# Mutating an antibody against a bacterial DUF1330 protein

The target was a bacterial DUF1330 domain-containing protein. Its site spanned helices, strands and loops, mixing hydrophobic surface with charged side chains.

Target sequence: MSVYCIGRLTIRDPSWLEEYGPPTQDLVEKHGGRYLVRGGAMEQREGEGPLPDSMVMLEFPTKEQAIAWHEDPDYAPLRALRDSGSSLDFVLVEGTD

Starting antibody Fv: VH: QVQLVQSGAEVKKPGSSVKVSCKASGGGVFDPFTSWVRQAPGQGLEWMGWIGRFFSFTNYAQKFQGRVIITADESSNTAYMELNSLKSEDTAVYYCAKRNEKESKRKKEPLKPDDYIWGQGTMVTVSS VL: DIVLTQTPLSLPVSLGDQASISCRSSQSLLDDDGLNNFHWYLQKPGQSPKLLIYKVSNRASGVPDRFSGSGSGTDFTLKISRVEAEDLGVYFCSQDTEFGILTFGAGTKLELK

Co-folded model of the target and the binder:
């Protein structure tokens, strides 16, 4: 069952991006995942709420792999780095067969 | 070796827009970011903004906020700068510039000269 | 916002003179590793800026040893021990301490008397 991680990212300070991006992509790939969306252009078609600064979407082959990535000890310092300059609303959603 | 090649000179009327392209070769246009800088005749260099690879995040100088749009296309390895509502004061040479990943703020070794790469410049003339 | 202030804005010289250009930053350019993210560029007429000195004192490839840079924190100096005709042009100081944000001095025009 594919699992999707969907994030709404608000960036207060972009100074963390260079140090966060490449190692995070490596860790996602280590756990069998990939980015499907990484800051693609957004167009609001319905709704009146504010858009985030960026949207992200990850795909993992299994829920176990997504959780293993998220709980990887090597990710913890990167998550702290991201949090130093941004806020993320991040959910894990099971795909449909 | 990384090279940046920009689109050709343009002549524009006040109130119109211009979009300048910057194609990278020998490396990624995103890695880690592409900046845009302009220089009016006889004047200094003025940073306009940048675009980064991760999350396609842009950061614009306050002077240009609301008039500049910086984008990039990974498939063509090309960055773009669009400046809207042109005025005669926008007559300038527009440059793209980038640094390689090893120029991160954590690097302790002296940087190599080819870690600072500039495009050849694009003259944009705004006249009635 | 970091502001770089260059002095002088115009520097008339004779060939063979020593030349000195100063640049002052409104904020310290030292990073956490004790390195200054401060650079010098030379722009000749009709050309894009070319890196001359990086990280205060390191000459870019092909730059003659008559060019030297010094300074730390907020005060930086470029010196040319013996000015040659090929050295004429506009010198810019620059910093990129914050990720992706470039700041330039107003420039110093090195020109013949």
């Amino acid at each position: 069952m594919s699992v999707y991680c969907i994030g709404r990212l608000t960036i207060r300070d972009p100074s963390w991006l260079e140090e966060y991006g490449p190692p995070t992509q490596d860790l996602v790939e280590k756990h069998g995942g990939r980015y499907l969306v990484r800051g693609g252009a957004m167009e609001q078609r319905e709704g009146e709420g504010p858009l985030p600064d960026s949207m992200v979407m990850l795909e993992f082959p299994t829920k176990e792999q997504a959780i293993a990535w998220h709980e990887d000890p090597d990710y913890a310092p990167l998550r702290a780095l991201r949090d130093s300059g941004s806020s993320l609303d991040f959910v894990l959603v099971e795909g449909t067969d | 070796q990384v090279q940046l090649v920009q689109s050709g000179a343009e002549v524009k009327k006040p109130g119109s827009s211009v979009k300048v392209s910057c194609k990278a070769s020998g490396g990624g246009v995103f890695d880690p970011f592409t900046s845009w800088v302009r220089q009016a005749p006889g004047q200094g260099l003025e940073w306009m903004g940048w675009i980064g690879r991760f999350f396609s995040f842009t950061n614009y100088a306050q002077k240009f906020q609301g008039r500049v749009i910086i984008t990039a296309d990974e498939s063509s390895n090309t960055a773009y700068m669009e400046l809207n509502s042109l005025k005669s004061e926008d007559t300038a040479v527009y440059y793209c510039a980038k640094r390689n990943e090893k120029e991160s703020k954590r690097k302790k070794e002296p940087l190599k000269p080819d870690d600072y790469i500039w495009g050849q410049g694009t003259m944009v003339t705004v006249s009635s | 916002d970091i502001v770089l202030t260059q002095t002088p804005l115009s520097l008339p010289v004779s060939l063979g003179d020593q030349a000195s250009i100063s640049c002052r930053s409104s904020q310290s350019l030292l990073d956490d590793d004790g390195l200054n993210n401060f650079h010098w560029y030379l722009q000749k007429p009709g050309q894009s800026p070319k890196l001359l000195i990086y990280k205060v004192s390191n000459r870019a490839s092909g730059v003659p040893d008559r060019f030297s840079g010094s300074g730390s924190g907020t005060d930086f100096t470029l010196k040319i021990s013996r000015v040659e005709a090929e050295d004429l042009g506009v010198y810019f100081c620059s910093q990129d301490t914050e990720f992706g944000i470039l700041t330039f001095g107003a420039g110093t025009k090195l020109e013949l008397k």

All structures and binding effects here were predicted, and none were measured. Antibody residues are labelled heavy or light and numbered sequentially along each chain.

## Heavy Arg53→Lys + Ser56→Asp + Arg106→Leu

In the prediction, these mutations rendered the binder less sticky toward the target. Heavy Arg53 had grazed target Arg38, heavy Ser56 had rested on target Gly39, and heavy Arg106 had formed a salt bridge with target Glu19. Leucine cannot supply that charge pairing, but the mutant had no reliable pose to confirm a cause.

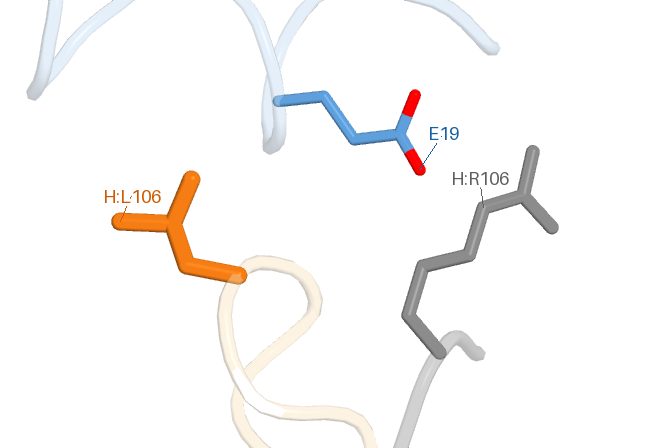
Heavy Arg106→Leu near target Glu19, overlaid on the earlier pose, with the old side chain gray, the new orange and the target blue. Dashes in these pictures mark polar contacts in a single prediction; the text goes by what most predictions agree on, which may be fewer bonds.

## Heavy Phe54→His + heavy Glu101→Asn + light Phe99→Leu

Benchmarked against the running best, this mutant ranked lower for predicted binding and could not be placed confidently. Heavy Phe54 had covered target Gly21, Pro22, Gln25 and Arg38, while the other two positions contributed little contact. The more polar histidine may have suited that surface poorly.

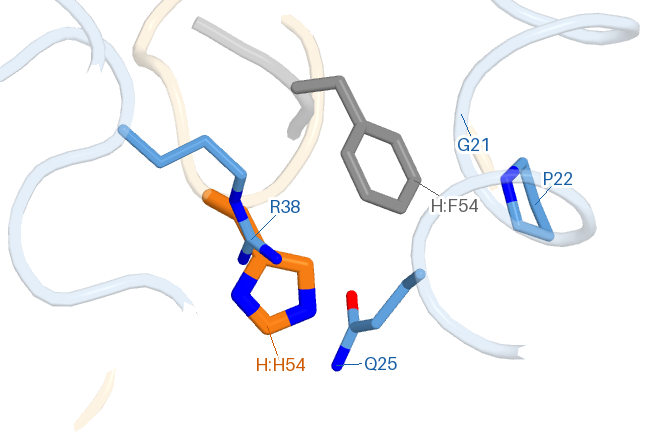
Heavy Phe54→His, overlaid on the earlier pose, with target Gly21, Pro22, Gln25 and Arg38.

## Heavy Phe57→Leu + Arg106→Asn

This mutant was modelled as a weaker binder, again with an uncertain pose. It gave up the aromatic ring lying against target Ile11, Pro14 and Leu17, along with the charge facing target Glu19. Either loss could have mattered.

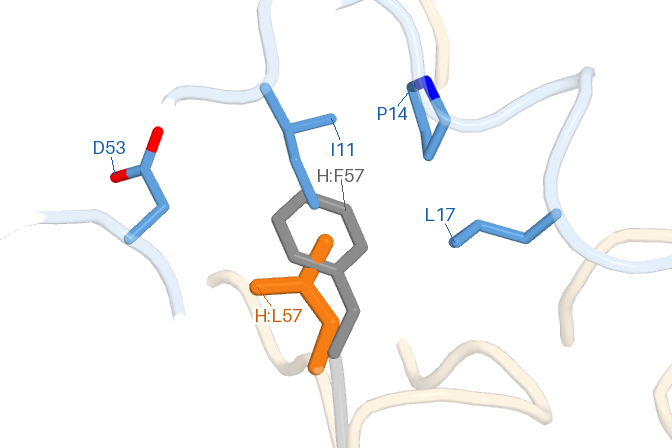
Heavy Phe57→Leu with target Ile11, Pro14, Leu17 and Asp53.

## Heavy Gly52→Asp + Arg53→Gln

With this pair, the binder was expected to bind far more tightly, and it became the running best. Heavy Asp52 reached target Leu17, which glycine had not, while heavy Gln53 left target Arg38, possibly easing repulsion between positive charges.

Heavy Arg99 and Lys102 also gained salt bridges to target Glu18. These may have outweighed heavy Phe55 losing its hold on target Leu9, Trp16 and Ser54.

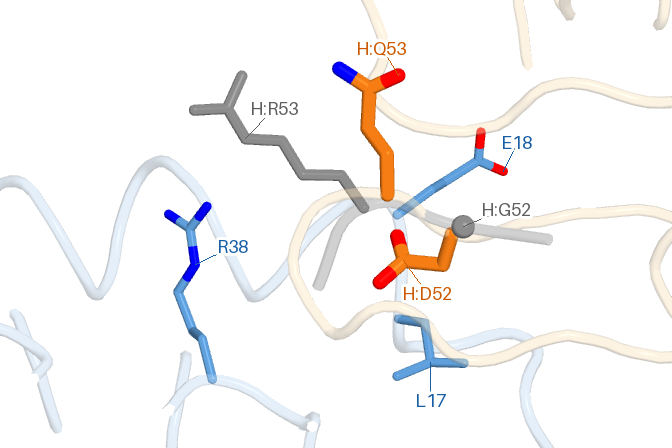
Heavy Gly52→Asp + Arg53→Gln with target Leu17, Glu18 and Arg38.

## Heavy Asp31→Asn + Phe54→Ile

These mutations made the modelled binder far less sticky, leaving no dependable pose. Heavy Asn31 removed a negative charge beside target Glu18, which seemed unlikely to hurt. Suspicion therefore fell on heavy Ile54, whose branched side chain probably could not replace a flat ring spanning target Gly21, Pro22, Gln25, Tyr35 and Arg38.

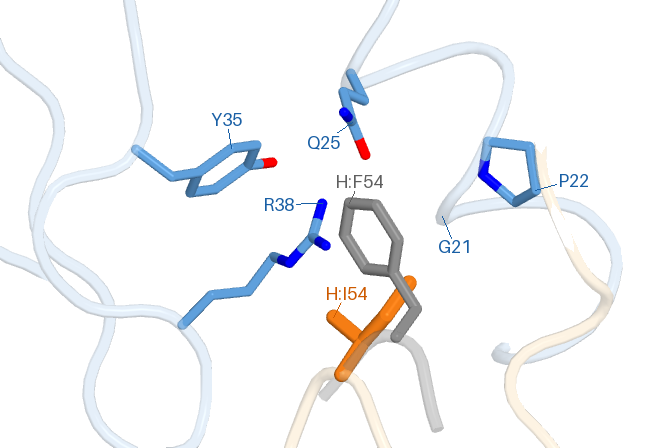
Heavy Phe54→Ile with target Gly21, Pro22, Gln25, Tyr35 and Arg38.

## Heavy Ser56→Asn + Lys108→Gly

Against the running best, this mutant ranked higher for predicted binding, and both mutations were kept. Heavy Ser56 had only skimmed the target, whereas the longer asparagine settled on target Gly39 and hydrogen-bonded to its backbone. That was the likelier source of the gain, since heavy position 108 made no lasting contact before or after.

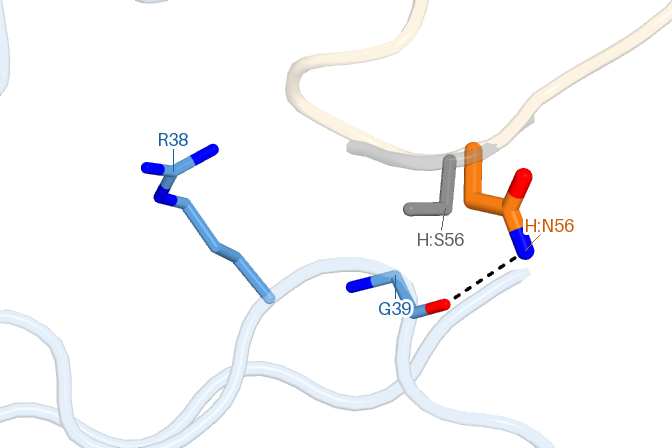
Heavy Ser56→Asn with target Arg38 and Gly39.

## Heavy Asp52→Phe + Arg99→Asn

This mutant was predicted to be a far weaker binder than the running best. Heavy Phe52 lay against target Leu17 and Glu18, but heavy Arg99's salt bridge to that glutamate vanished, and the negative heavy Glu101 now sat nearby. Extra hydrophobic contact apparently could not offset poorer surroundings for the target's charge.

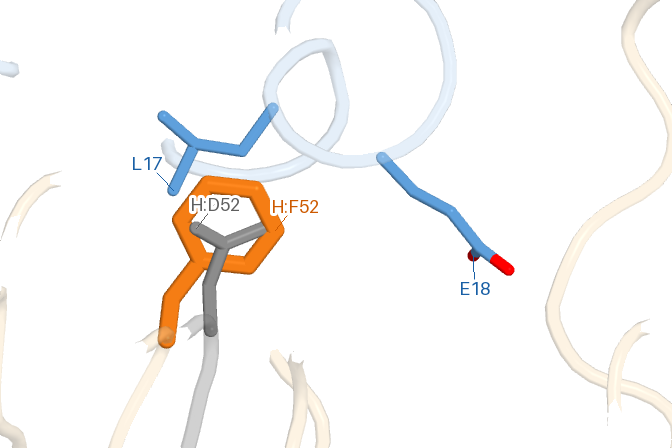
Heavy Asp52→Phe with target Leu17 and Glu18.

## Heavy Phe55→Trp + Lys102→His + Lys105→Arg

With these mutations, the binder was expected to bind far less tightly. Heavy Trp55 added a hydrogen bond to the backbone of target Leu17, and heavy Arg105 took over heavy Lys102's salt bridge with target Glu18. However, heavy Trp50 and Asp52 both lost target Leu17, suggesting that the larger ring crowded its neighbors.

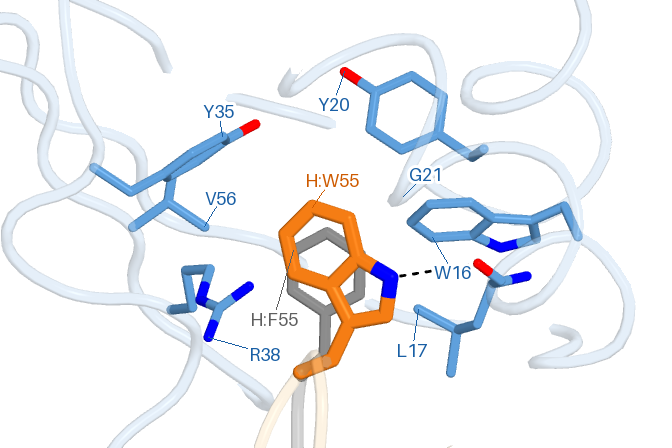
Heavy Phe55→Trp among target residues including Leu17, Tyr20, Tyr35 and Val56.

## Heavy Phe55→Trp + Asn56→Arg + Phe57→Leu

This combination left the binder far less sticky in the prediction. Tryptophan again coincided with heavy Trp50 and Asp52 leaving target Leu17. Heavy Arg56 also lacked the hydrogen bond to target Gly39, and heavy Leu57 scarcely reached target Ile11, Leu17 and Asp53, which phenylalanine had covered. Each mutation may have contributed.

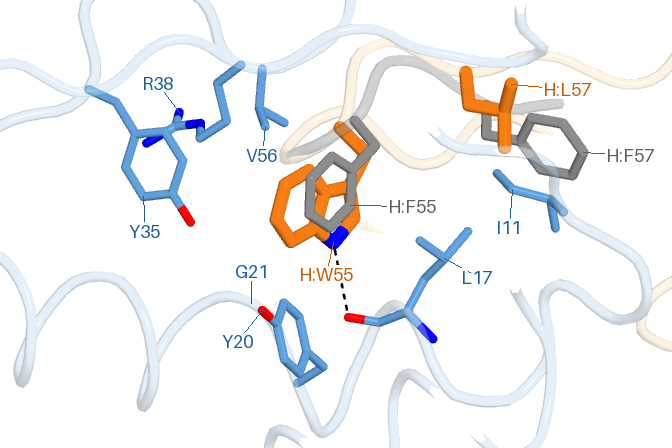
Heavy Phe55→Trp + Phe57→Leu among target residues including Ile11, Leu17 and Tyr20.

## Heavy Phe33→Val + Phe57→Tyr + Ser104→Val

This mutant ranked above the running best for computed binding and replaced it. Heavy Val33 fitted against target Glu18, where the bulkier phenylalanine had made no consistent contact. Heavy Tyr57 kept a ring on target Ile11 and Leu17, exchanging target Asp53 for Pro14, and light Phe99 gained a backbone hydrogen bond to target Asp13. Heavy Val104 lost serine's faint touch on target Glu19, so the other two mutations seemed likelier contributors.

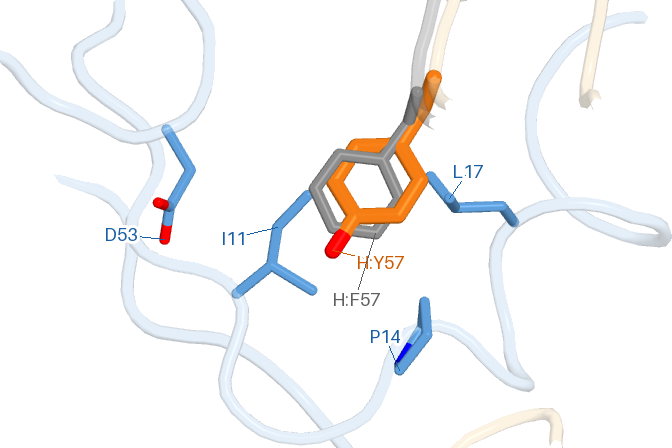
Heavy Phe57→Tyr with target Ile11, Pro14, Leu17 and Asp53.

## Heavy Trp50→Arg + light Phe99→Tyr

This pair gave a far weaker predicted binder. Heavy Arg50 retained target Pro14 but lost target Leu17, plausibly because a charged chain replaced a broad ring on hydrophobic surface. Light Tyr99 moved onto target Glu18, giving up backbone hydrogen bonds to target Asp13 and Ser15.

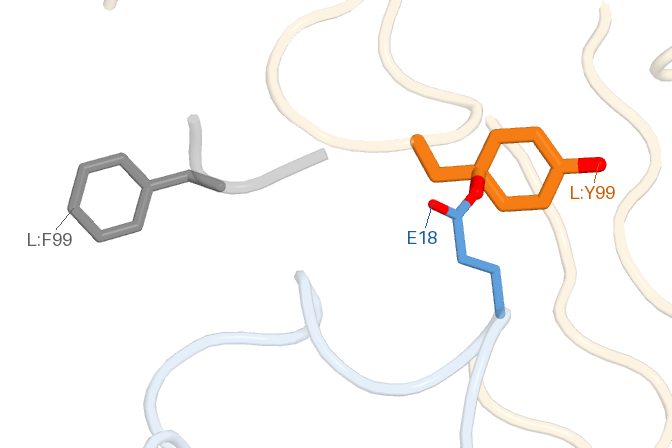
Light Phe99→Tyr near target Glu18, with the old binder overlaid on the new pose.

## Heavy Asp31→Ser + Val104→Ser

With these serines, the binder was expected to bind more tightly, and both were carried forward. Heavy Asp31 had held a negative charge against target Glu18, whereas neutral serine offered a hydrogen bond. That exchange probably explained the gain, as heavy position 104, now restored to serine, still had no stable contact.

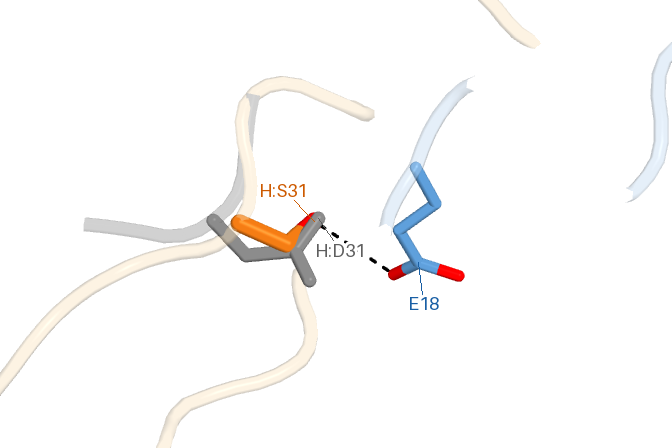
Heavy Asp31→Ser with target Glu18.

## Heavy Pro110→Ile + light Thr97→Ile

These mutations rendered the modelled binder far less sticky. Heavy Pro110's contact with target Leu78 disappeared, the pose shifted, and heavy Lys107 left target Asp26. Proline's rigidity may have supported the long CDR-H3 loop. Light position 97 had no regular contact in either form, though an indirect effect remained possible.

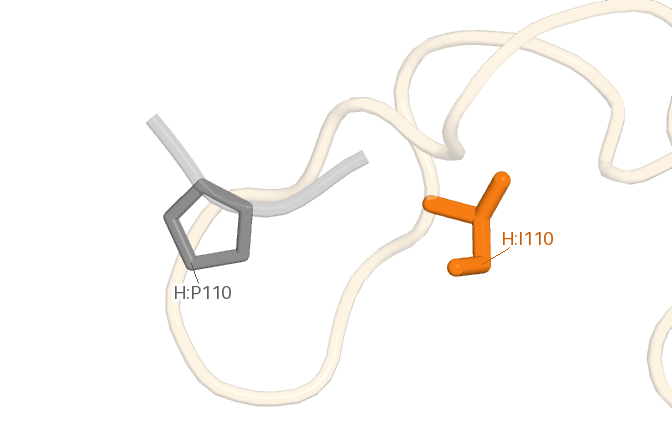
Heavy Pro110→Ile, with the old binder overlaid on the new pose and no target residue close enough to draw.

## Heavy Asp52→Glu + Gln53→Gly

Compared with the running best, this mutant ranked far lower for predicted binding. Heavy Glu52 met target Leu17 more fully than aspartate had, and heavy position 53 still grazed target Arg38, so local contacts did not explain the drop. The pose moved, however, separating heavy Pro32, Trp50 and Lys107 from target Pro22, Leu17 and Asp26, respectively.

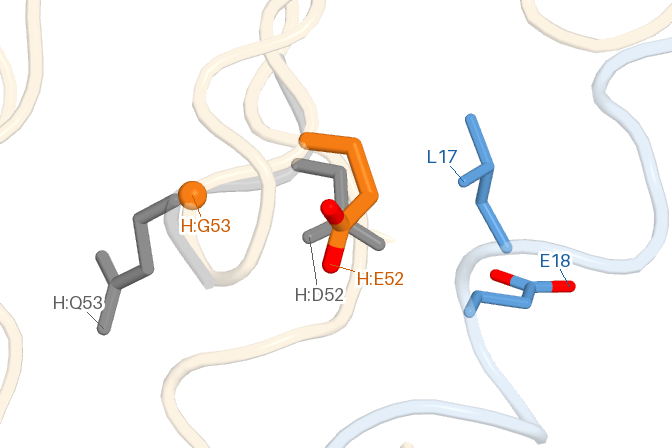
Heavy Asp52→Glu + Gln53→Gly with target Leu17 and Glu18.

## Heavy Phe54→Tyr + heavy Tyr57→Phe + light Phe99→Met

This mutant was computed to be a weaker binder than the running best. Heavy Tyr54 added hydrogen bonds to target Gln25 and Arg38 but lost target Tyr35. Heavy Phe57 kept tyrosine's partners, and light Met99 held target Asp13 while adding target Arg12. The contacts offered no clear explanation.

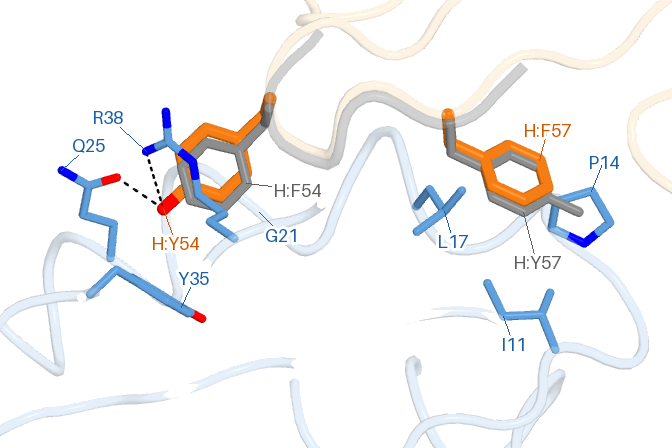
Heavy Phe54→Tyr + Tyr57→Phe among target residues including Leu17, Gln25, Tyr35 and Arg38.

## What this target wants

The best design came from the heavy Asp31→Ser + Val104→Ser step and was predicted to bind far better than the start. Altogether, it carried heavy Asp31→Ser + Phe33→Val + Gly52→Asp + Arg53→Gln + Ser56→Asn + Phe57→Tyr + Lys108→Gly.

Final sequence: VH: QVQLVQSGAEVKKPGSSVKVSCKASGGGVFSPVTSWVRQAPGQGLEWMGWIDQFFNYTNYAQKFQGRVIITADESSNTAYMELNSLKSEDTAVYYCAKRNEKESKRKGEPLKPDDYIWGQGTMVTVSS VL: DIVLTQTPLSLPVSLGDQASISCRSSQSLLDDDGLNNFHWYLQKPGQSPKLLIYKVSNRASGVPDRFSGSGSGTDFTLKISRVEAEDLGVYFCSQDTEFGILTFGAGTKLELK

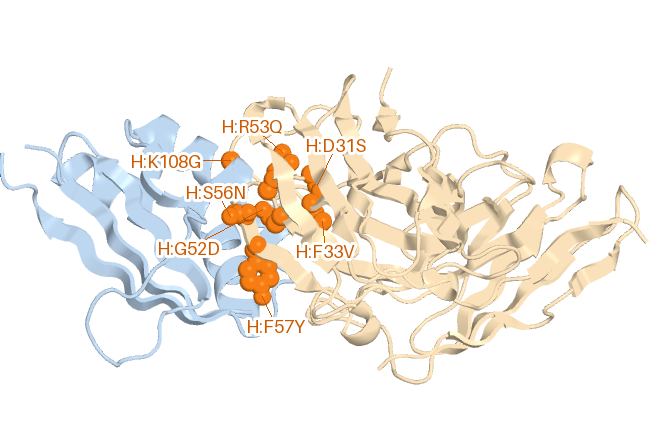
The final complex, with the target pale blue, the binder pale orange and side chains differing from the start as orange spheres.

Because mutations always came in groups, preferences at single positions remained inferences. The predictions favored an aromatic CDR-H2 loop, with heavy Trp50, Phe55 and Tyr57 around target Leu17 and heavy Phe54 across target Gly21, Pro22 and Tyr35. Between those rings, they preferred polar heavy Asp52, Gln53 and Asn56, the last bonding to the backbone of target Gly39.

Around target Glu18, they favored a positive heavy Arg99, a small hydrogen-bonding heavy Ser31 and a compact heavy Val33. They also favored keeping heavy Pro110 on target Leu78 and light Phe99 at target Asp13.

The predictions argued against negative charge close to target Glu18, nonaromatic replacements for the CDR-H2 rings, and tryptophan at heavy position 55. New contacts did not ensure tighter predicted binding, particularly when neighboring residues lost theirs.